# Designing a minibinder for a Phytophthora RxLR effector protein

Target sequence: MHGSFDLYAVELETFLRRVNVWSGIEDPIGARSSTSDTQFAMMDNIARGAILHGVPTADAELIGHEMNAHEMWTRFGNMQTKREYANYIFARQQLYANKYTHERNMNDWLREM

Starting minibinder: SSKKDEFIESADKQDLEVLDLIDTKDPKKSKKLIKEMEKEKKKLEKIVKKIDNSDKKKDPAYIDLKDYLKVDIDIIQKGIDILKNN

Predicted starting complex, target first:
């Protein structure tokens, strides 16, 4: 599931809405107040299982200990956002490292300013 | 150390702050960082315009520098968007 978190997120939400479980991720407080404890636990277990099924094992180990599916999904989403941002940072560092003239020309430019 | 090293270190510190705020979601720190990032973005955009308006705009060294600045501007904007939607 590495190439498209956005696609996975759409597929996961679509599936969980079809089985009427998505509200447990989207609004756990509201879902908990509108269901019995047993019904909420079943919704949560289904959502946790669906999340874990679709993520790499290493990521599953990181998020699987969260208290509920909402926290699992929030943490996984944060991890993916950080990875995407870090990829841009890495690309900038590679561009900088590959420019032969970086040190000399950048210093000249910065001095001009 | 050179101005090149200082520029790189400042950008690295900003990047780390964005990464931290993705997790912590502190609204006051996020608003402060967004303002700082918007200011830095405008500073870099002015430098790109100076290069484009100069007789150095076709010098390969200044083309390379402009390419780097545009990537940095894009990363700054992405960070701003992330923090605003956080």
């Amino acid at each position: 599931m590495h190439g498209s978190f956005d696609l996975y997120a759409v597929e996961l939400e679509t599936f969980l809405r079809r089985v009427n479980v998505w509200s447990g991720i989207e609004d756990p407080i509201g879902a908990r107040s509108s269901t019995s404890d047993t019904q909420f636990a079943m919704m949560d277990n289904i959502a946790r299982g669906a999340i874990l099924h679709g993520v790499p094992t290493a990521d599953a180990e990181l998020i699987g200990h969260e208290m509920n599916a909402h926290e699992m999904w929030t943490r996984f989403g944060n991890m993916q956002t950080k990875r995407e941002y870090a990829n841009y940072i890495f690309a900038r560092q590679q561009l900088y490292a590959n420019k032969y003239t970086h040190e000399r020309n950048m210093n000249d430019w910065l001095r001009e300013m | 150390s050179s101005k090149k090293d200082e520029f790189i270190e400042s950008a690295d510190k900003q990047d780390l702050e964005v990464l931290d705020l993705i997790d912590t979601k502190d609204p006051k720190k996020s608003k402060k960082l967004i303002k700082e990032m918007e200011k830095e973005k405008k500073k870099l955009e002015k430098i790109v315009k100076k290069i484009d308006n100069s007789d150095k705009k076709k010098d390969p060294a200044y083309i390379d520098l402009k390419d780097y600045l545009k990537v940095d501007i894009d990363i700054i904007q992405k960070g701003i968007d992330i923090l605003k939607n956080n």

All structures and binding changes here come from a computer model's assessment of predicted interfaces, not from measurement.

## A11P, V18T and L19F

Do A11P, V18T and L19F strengthen binding over the starting design?

Prediction: No, it weakens greatly, and no reliable complex emerges. In the parent, Val18 and Leu19 rest against the target's Tyr85, while Ala11 grazes target Arg92. Proline may disrupt the first helix, but any of the three substitutions could be responsible.

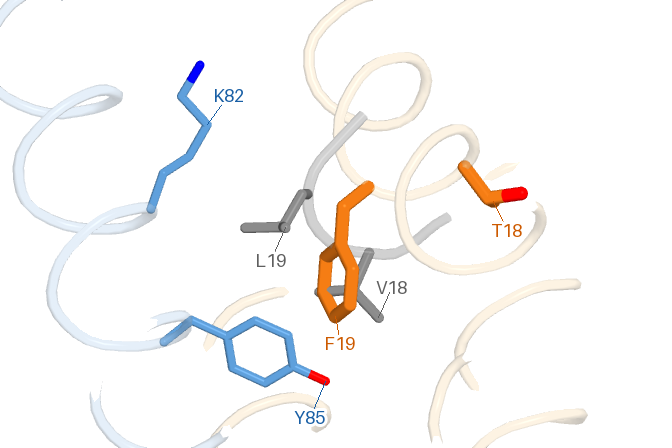
L19F and V18T overlaid on the parent's pose near target Lys82 and Tyr85, with old side chains gray, new ones orange and target residues blue. Here and below, any dashes link polar atoms that lie close in one sampled model; a bond that most other predictions lack is treated as absent in the text.

## I22L and V71W

What's the verdict on I22L with V71W?

Prediction: Very unfavourable, with much weaker binding and no trustworthy pose. The parent's Ile22 touches target Asn78, Thr81 and Lys82, and its Val71 meets Arg92 and Leu95. Tryptophan may be too bulky there, though I22L could also contribute.

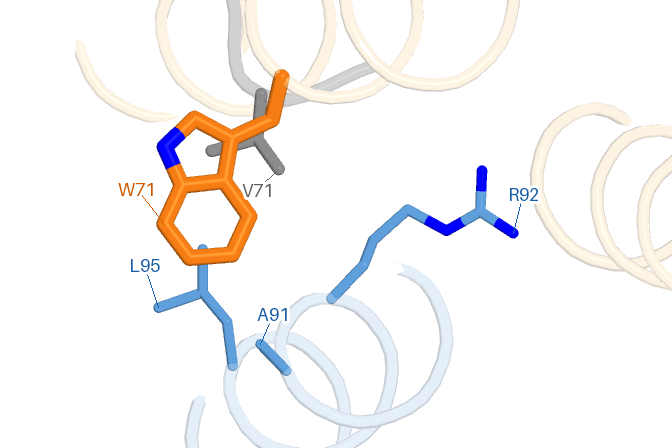
V71W beside target Ala91, Arg92 and Leu95.

## D15W and D23Y

Is the D15W, D23Y variant worth synthesizing for tighter binding?

Prediction: Probably not; binding looks unchanged. The binder gives up salt bridges to target Arg92 and Lys82, but Trp15 lies against target Tyr85, Ile89 and Arg92, and Tyr23 against Asn78, Met79 and Lys82. Broad aromatic contact may offset the lost charge pairs.

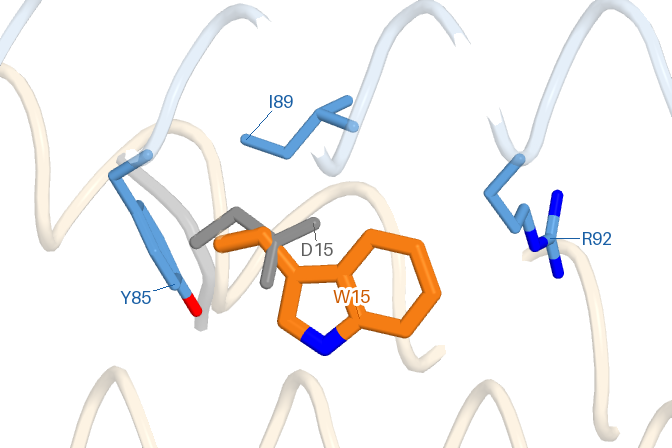
D15W beside target Tyr85, Ile89 and Arg92.

## K4L and I47V

K4L with I47V: good idea or bad idea for binding?

Prediction: Good idea, affinity rises, and this variant becomes the parent. Binder Leu4 loses lysine's hydrogen bond to target Tyr96, keeps the backbone bond to Asn107 and nestles against Met106 and Leu110. Those greasy neighbours plausibly suit leucine. Binder Val47 keeps target Met113 but loses Trp109.

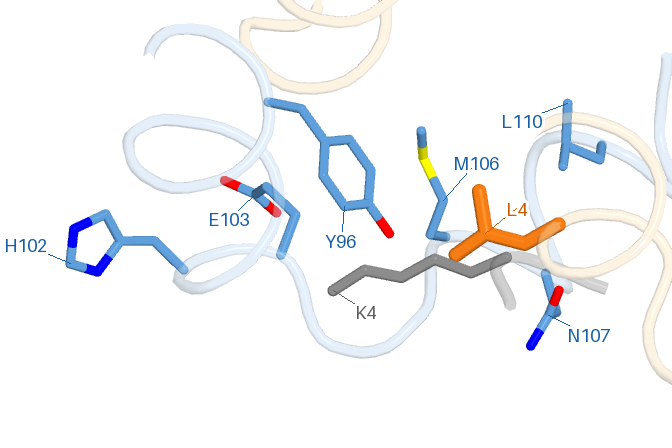
K4L among target Tyr96, Met106, Asn107 and Leu110.

## V71S and I75T

How would V71S and I75T change the interaction with the target?

Prediction: They would strengthen it, so both are carried forward. On the binder's third helix, Ser71 retains target Arg92 but drops Leu95, while Thr75 retains Tyr85 and Tyr88 but drops Ile89 and Arg92. Smaller, polar side chains may let the helix settle better, since binder Ala61 now reaches target Tyr100 and binder Asp64 pairs with Lys99.

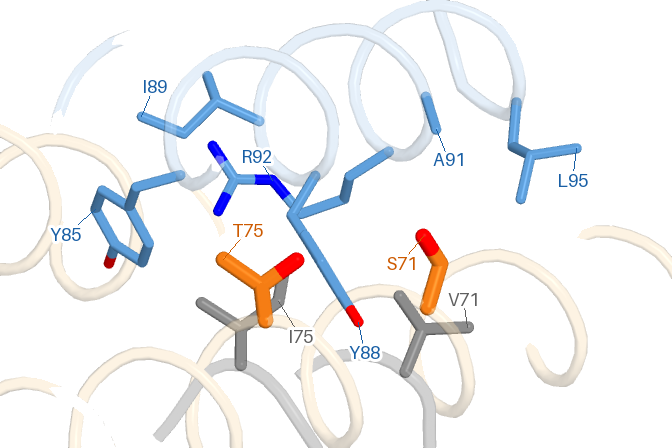
I75T and V71S facing target Tyr85, Tyr88 and Arg92.

## I8V and L19I

Is the I8V, L19I variant worse at binding than the parent?

Prediction: No, they're comparable. Binder Val8 meets target Tyr96, whereas Ile8 only brushes Asn98 and Thr101. Binder Ile19 preserves leucine's contacts with target Lys82 and Tyr85, as suits a similarly sized hydrophobic residue.

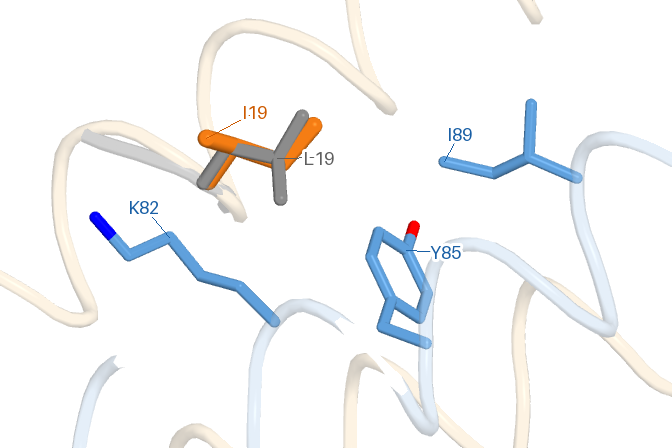
L19I beside target Lys82, Tyr85 and Ile89.

## F7Y, L19V and G79N

Do F7Y, L19V and G79N bring about stronger binding than the parent's?

Prediction: No, binding weakens sharply, leaving no dependable pose. The parent's Phe7 skims target Leu110, while Leu19 and, faintly, Gly79 touch target Tyr85. Valine might underfill this site or asparagine crowd it, but the cause is unresolved.

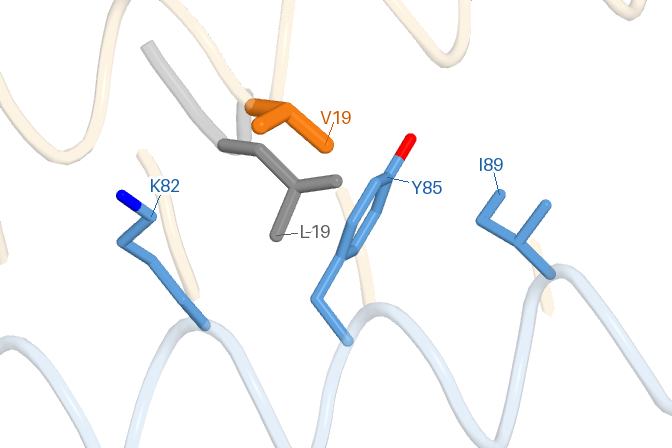
L19V near target Lys82, Tyr85 and Ile89.

## L4A, L44I and Y68I

What's the verdict on L4A, L44I and Y68I?

Prediction: Neutral, with binding about level. Binder position 4, now beside target Tyr100, trades Thr101 for Met106. Binder Ile44 newly reaches target Met113, and Ile68 exchanges target Arg92 for Leu95, Tyr96 and Lys99. The nonpolar contacts seem redistributed without net benefit.

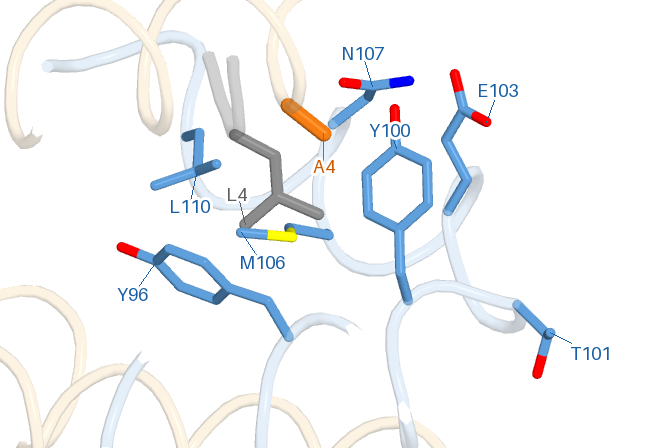
L4A near target Tyr100, Thr101, Met106 and Asn107.

## I8V and D12N

Is I8V with D12N worth making if my goal is tighter binding?

Prediction: Probably not; binding looks much the same. Binder Val8 finds no lasting partner, and uncharged Asn12 forfeits aspartate's salt bridge to target Arg92. That bridge appears dispensable.

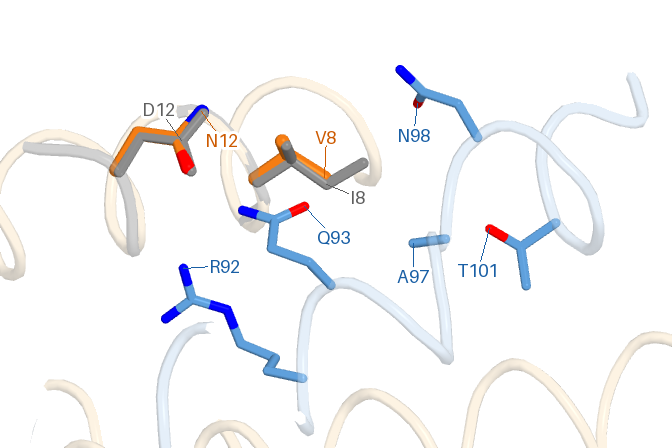
I8V and D12N near target Arg92, Gln93, Asn98 and Thr101.

## V47L, I51M and D72Y

Are V47L, I51M and D72Y a good or bad idea for binding?

Prediction: Neither, really; it holds steady. On the binder's second helix, Leu47 still touches target Met113, while Met51 loses Trp109. Binder Tyr72 stays against target Arg92 without aspartate's salt bridge, suggesting that this charge pair is replaceable too.

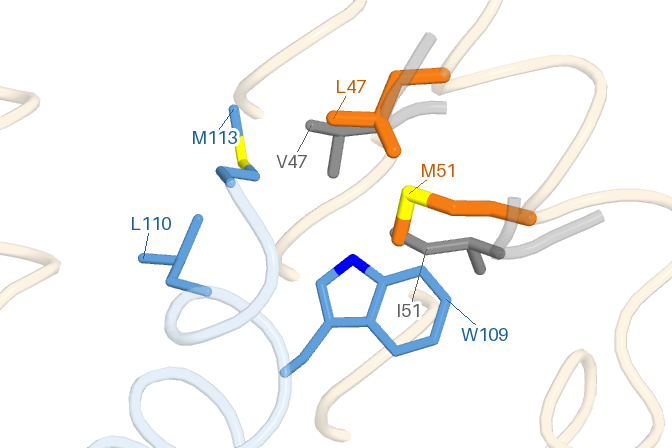
V47L and I51M near target Trp109, Leu110 and Met113.

## D12N and L19I

How would D12N with L19I affect the interaction?

Prediction: It likely wouldn't change it. Binder Asn12 hydrogen-bonds to target Arg92, perhaps standing in for the salt bridge. Binder Ile19 keeps target Tyr85 but lets go of Lys82.

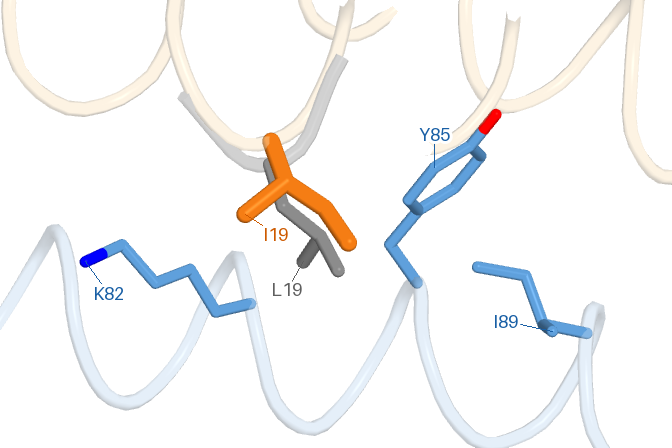
L19I with target Lys82, Tyr85 and Ile89.

## L19I and V47I

Does the L19I, V47I variant bind worse than the parent?

Prediction: No, they're about equal. Binder Ile19 touches target Lys82 and Tyr85, and binder Ile47 touches Met113, just as their predecessors do. Both swaps conserve hydrophobic character.

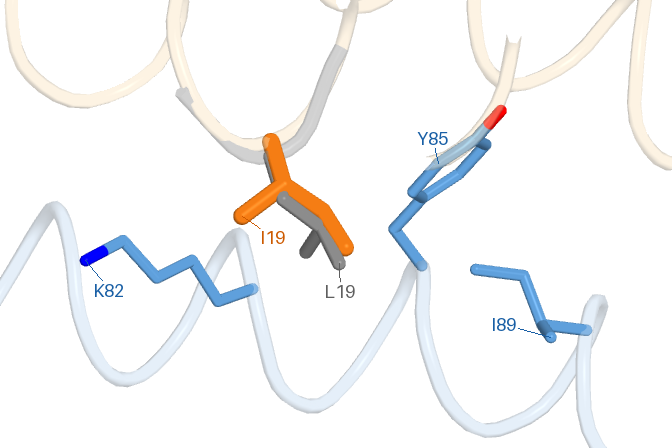
L19I facing target Lys82, Tyr85 and Ile89.

## Q14K and Y62D

Do Q14K and Y62D produce stronger binding?

Prediction: No; binding roughly matches the parent's. Binder Lys14 loses glutamine's faint contact with target Tyr85, and Asp62 loses tyrosine's packing against target Met106 and Trp109. The pose shifts, and the contacts leave it unclear why removing the ring costs so little.

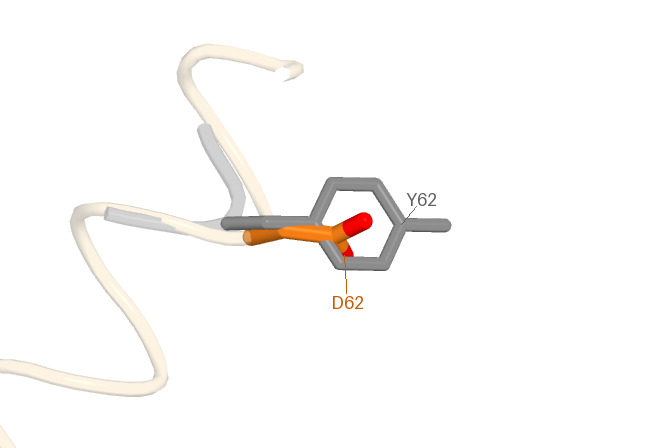
Y62D with the parent overlaid on the new pose and no target residue near enough to draw.

## I8V, V47I and D64T

What's the verdict on I8V, V47I and D64T?

Prediction: Favourable: binding improves, making this the new parent. Binder Val8 meets target Tyr96, and Ile47 extends from target Met113 to Trp109 and Leu110. Binder Thr64 gives up a salt bridge to target Lys99 and a hydrogen bond to Tyr100, but bonds to Asn98 and still leans on Tyr100. I8V and V47I each appear in earlier neutral variants, which hints at D64T or the combination without isolating either.

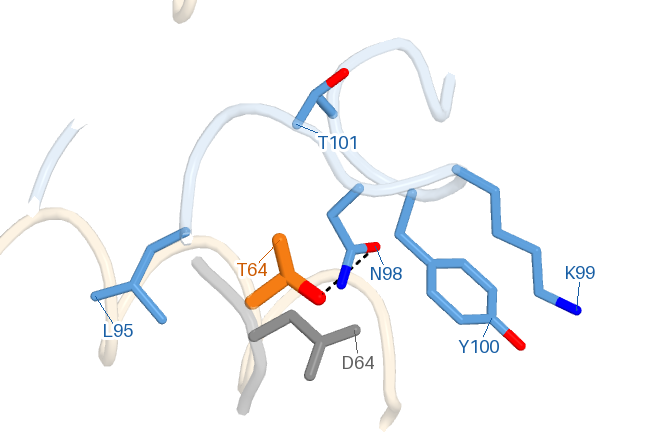
D64T beside target Asn98, Lys99 and Tyr100.

## F7W and I82K

Is the F7W, I82K variant worth synthesizing for tighter binding?

Prediction: No, it probably binds worse. Binder Trp7 keeps phenylalanine's contact with target Leu110. Binder Lys82 gains a salt bridge to target Glu84 but abandons isoleucine's contact with Tyr85. The charge pair may not repay the lost packing, or tryptophan may unsettle the binder's N-terminus, where several contacts vanish.

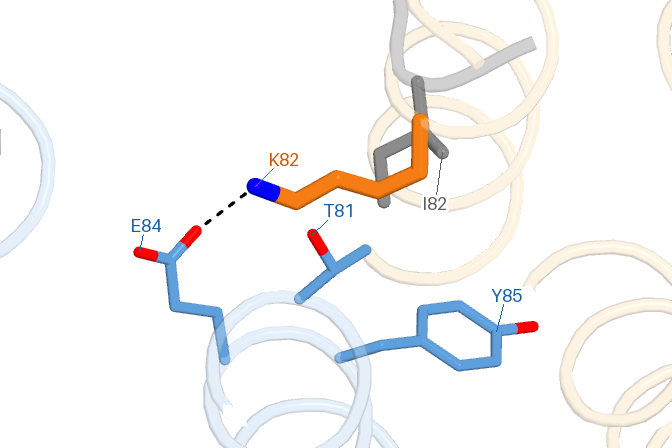
I82K beside target Thr81, Glu84 and Tyr85.

## S2T and K25I

S2T with K25I: good or bad for binding?

Prediction: Bad; binding drops steeply. Binder Thr2 touches target Asn107 as serine does, but binder Leu4 loses its backbone bond to that residue. In the loop after the binder's first helix, Ile25 cannot replace lysine's hydrogen bond to target Asn78. Either loss could matter.

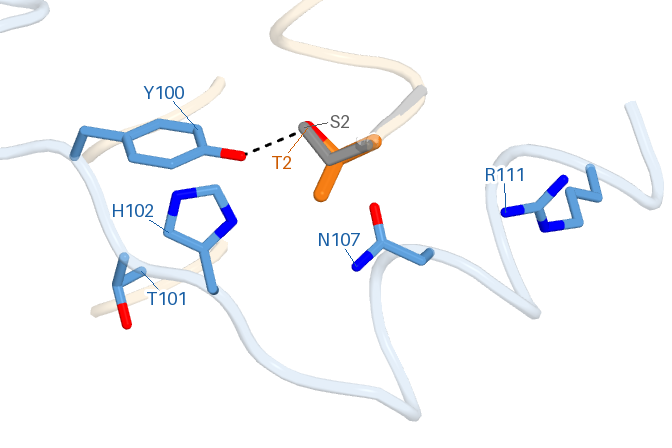
S2T near target Tyr100, His102, Asn107 and Arg111.

## D15L, D23E and D74V

How would D15L, D23E and D74V change the interaction?

Prediction: They would weaken it greatly. Binder Leu15 stays against target Tyr85, Ile89 and Arg92 but loses aspartate's hydrogen bond and salt bridge. Binder Glu23 no longer forms a salt bridge with target Lys82, and Val74 pulls back from target Tyr88. The D15W, D23Y variant tolerates losing both bridges, so their loss alone is an incomplete explanation; its aromatic rings may compensate where these side chains cannot.

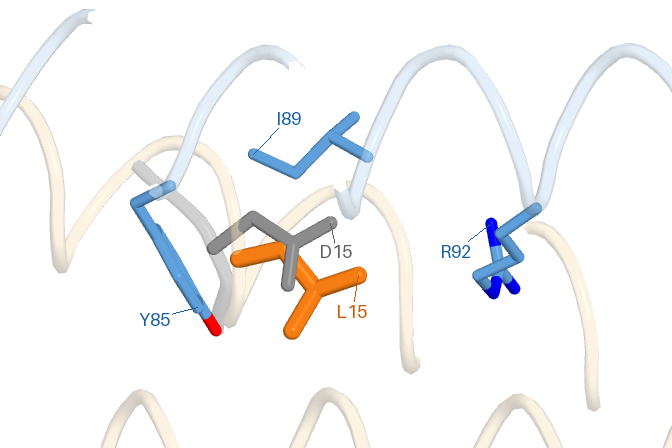
D15L beside target Tyr85, Ile89 and Arg92.

## The best design

The best design carries K4L, I8V, D64T, V71S and I75T, with position 47 back at isoleucine. It has a confident modelled interface and is predicted to bind far better than the start.

Final sequence: SSKLDEFVESADKQDLEVLDLIDTKDPKKSKKLIKEMEKEKKKLEKIVKKIDNSDKKKDPAYITLKDYLKSDIDTIQKGIDILKNN

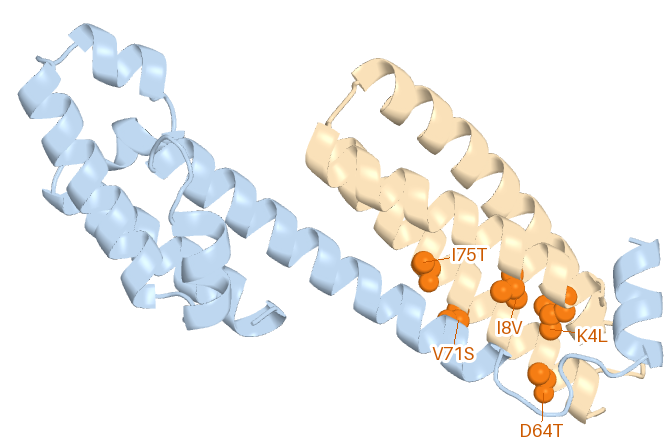
The final complex, with the target pale blue, the binder pale orange and side chains that differ from the start as orange spheres.

## What this target wants

The predictions favor hydrophobic cover for two target patches. Binder Val18, Leu19 (or isoleucine), Ile22 and Ile82 cover the area around target Thr81, Lys82 and Tyr85. Binder Phe7, Ile47 and Leu65 cover the area around target Trp109, Leu110 and Met113. Binder Leu4 and Val8 add nonpolar contact with target Tyr96.

On the binder's third helix, small polar residues are favored at 64, 71 and 75, though each arrives alongside other substitutions. Binder Asp12, Asp15 and Asp72 pair with target Arg92, and binder Asp23 with Lys82, yet none looks indispensable. The hydrogen bonds from binder Lys25 to target Asn78 and from the binder's N-terminal backbone to target Asn107 seem worth keeping.

The predictions argue against combinations that put proline in the first helix, tryptophan at 71, phenylalanine or valine at 19, lysine at 82, or aliphatic residues at 15 or 25. None of these is tested alone, so each is only a suspect.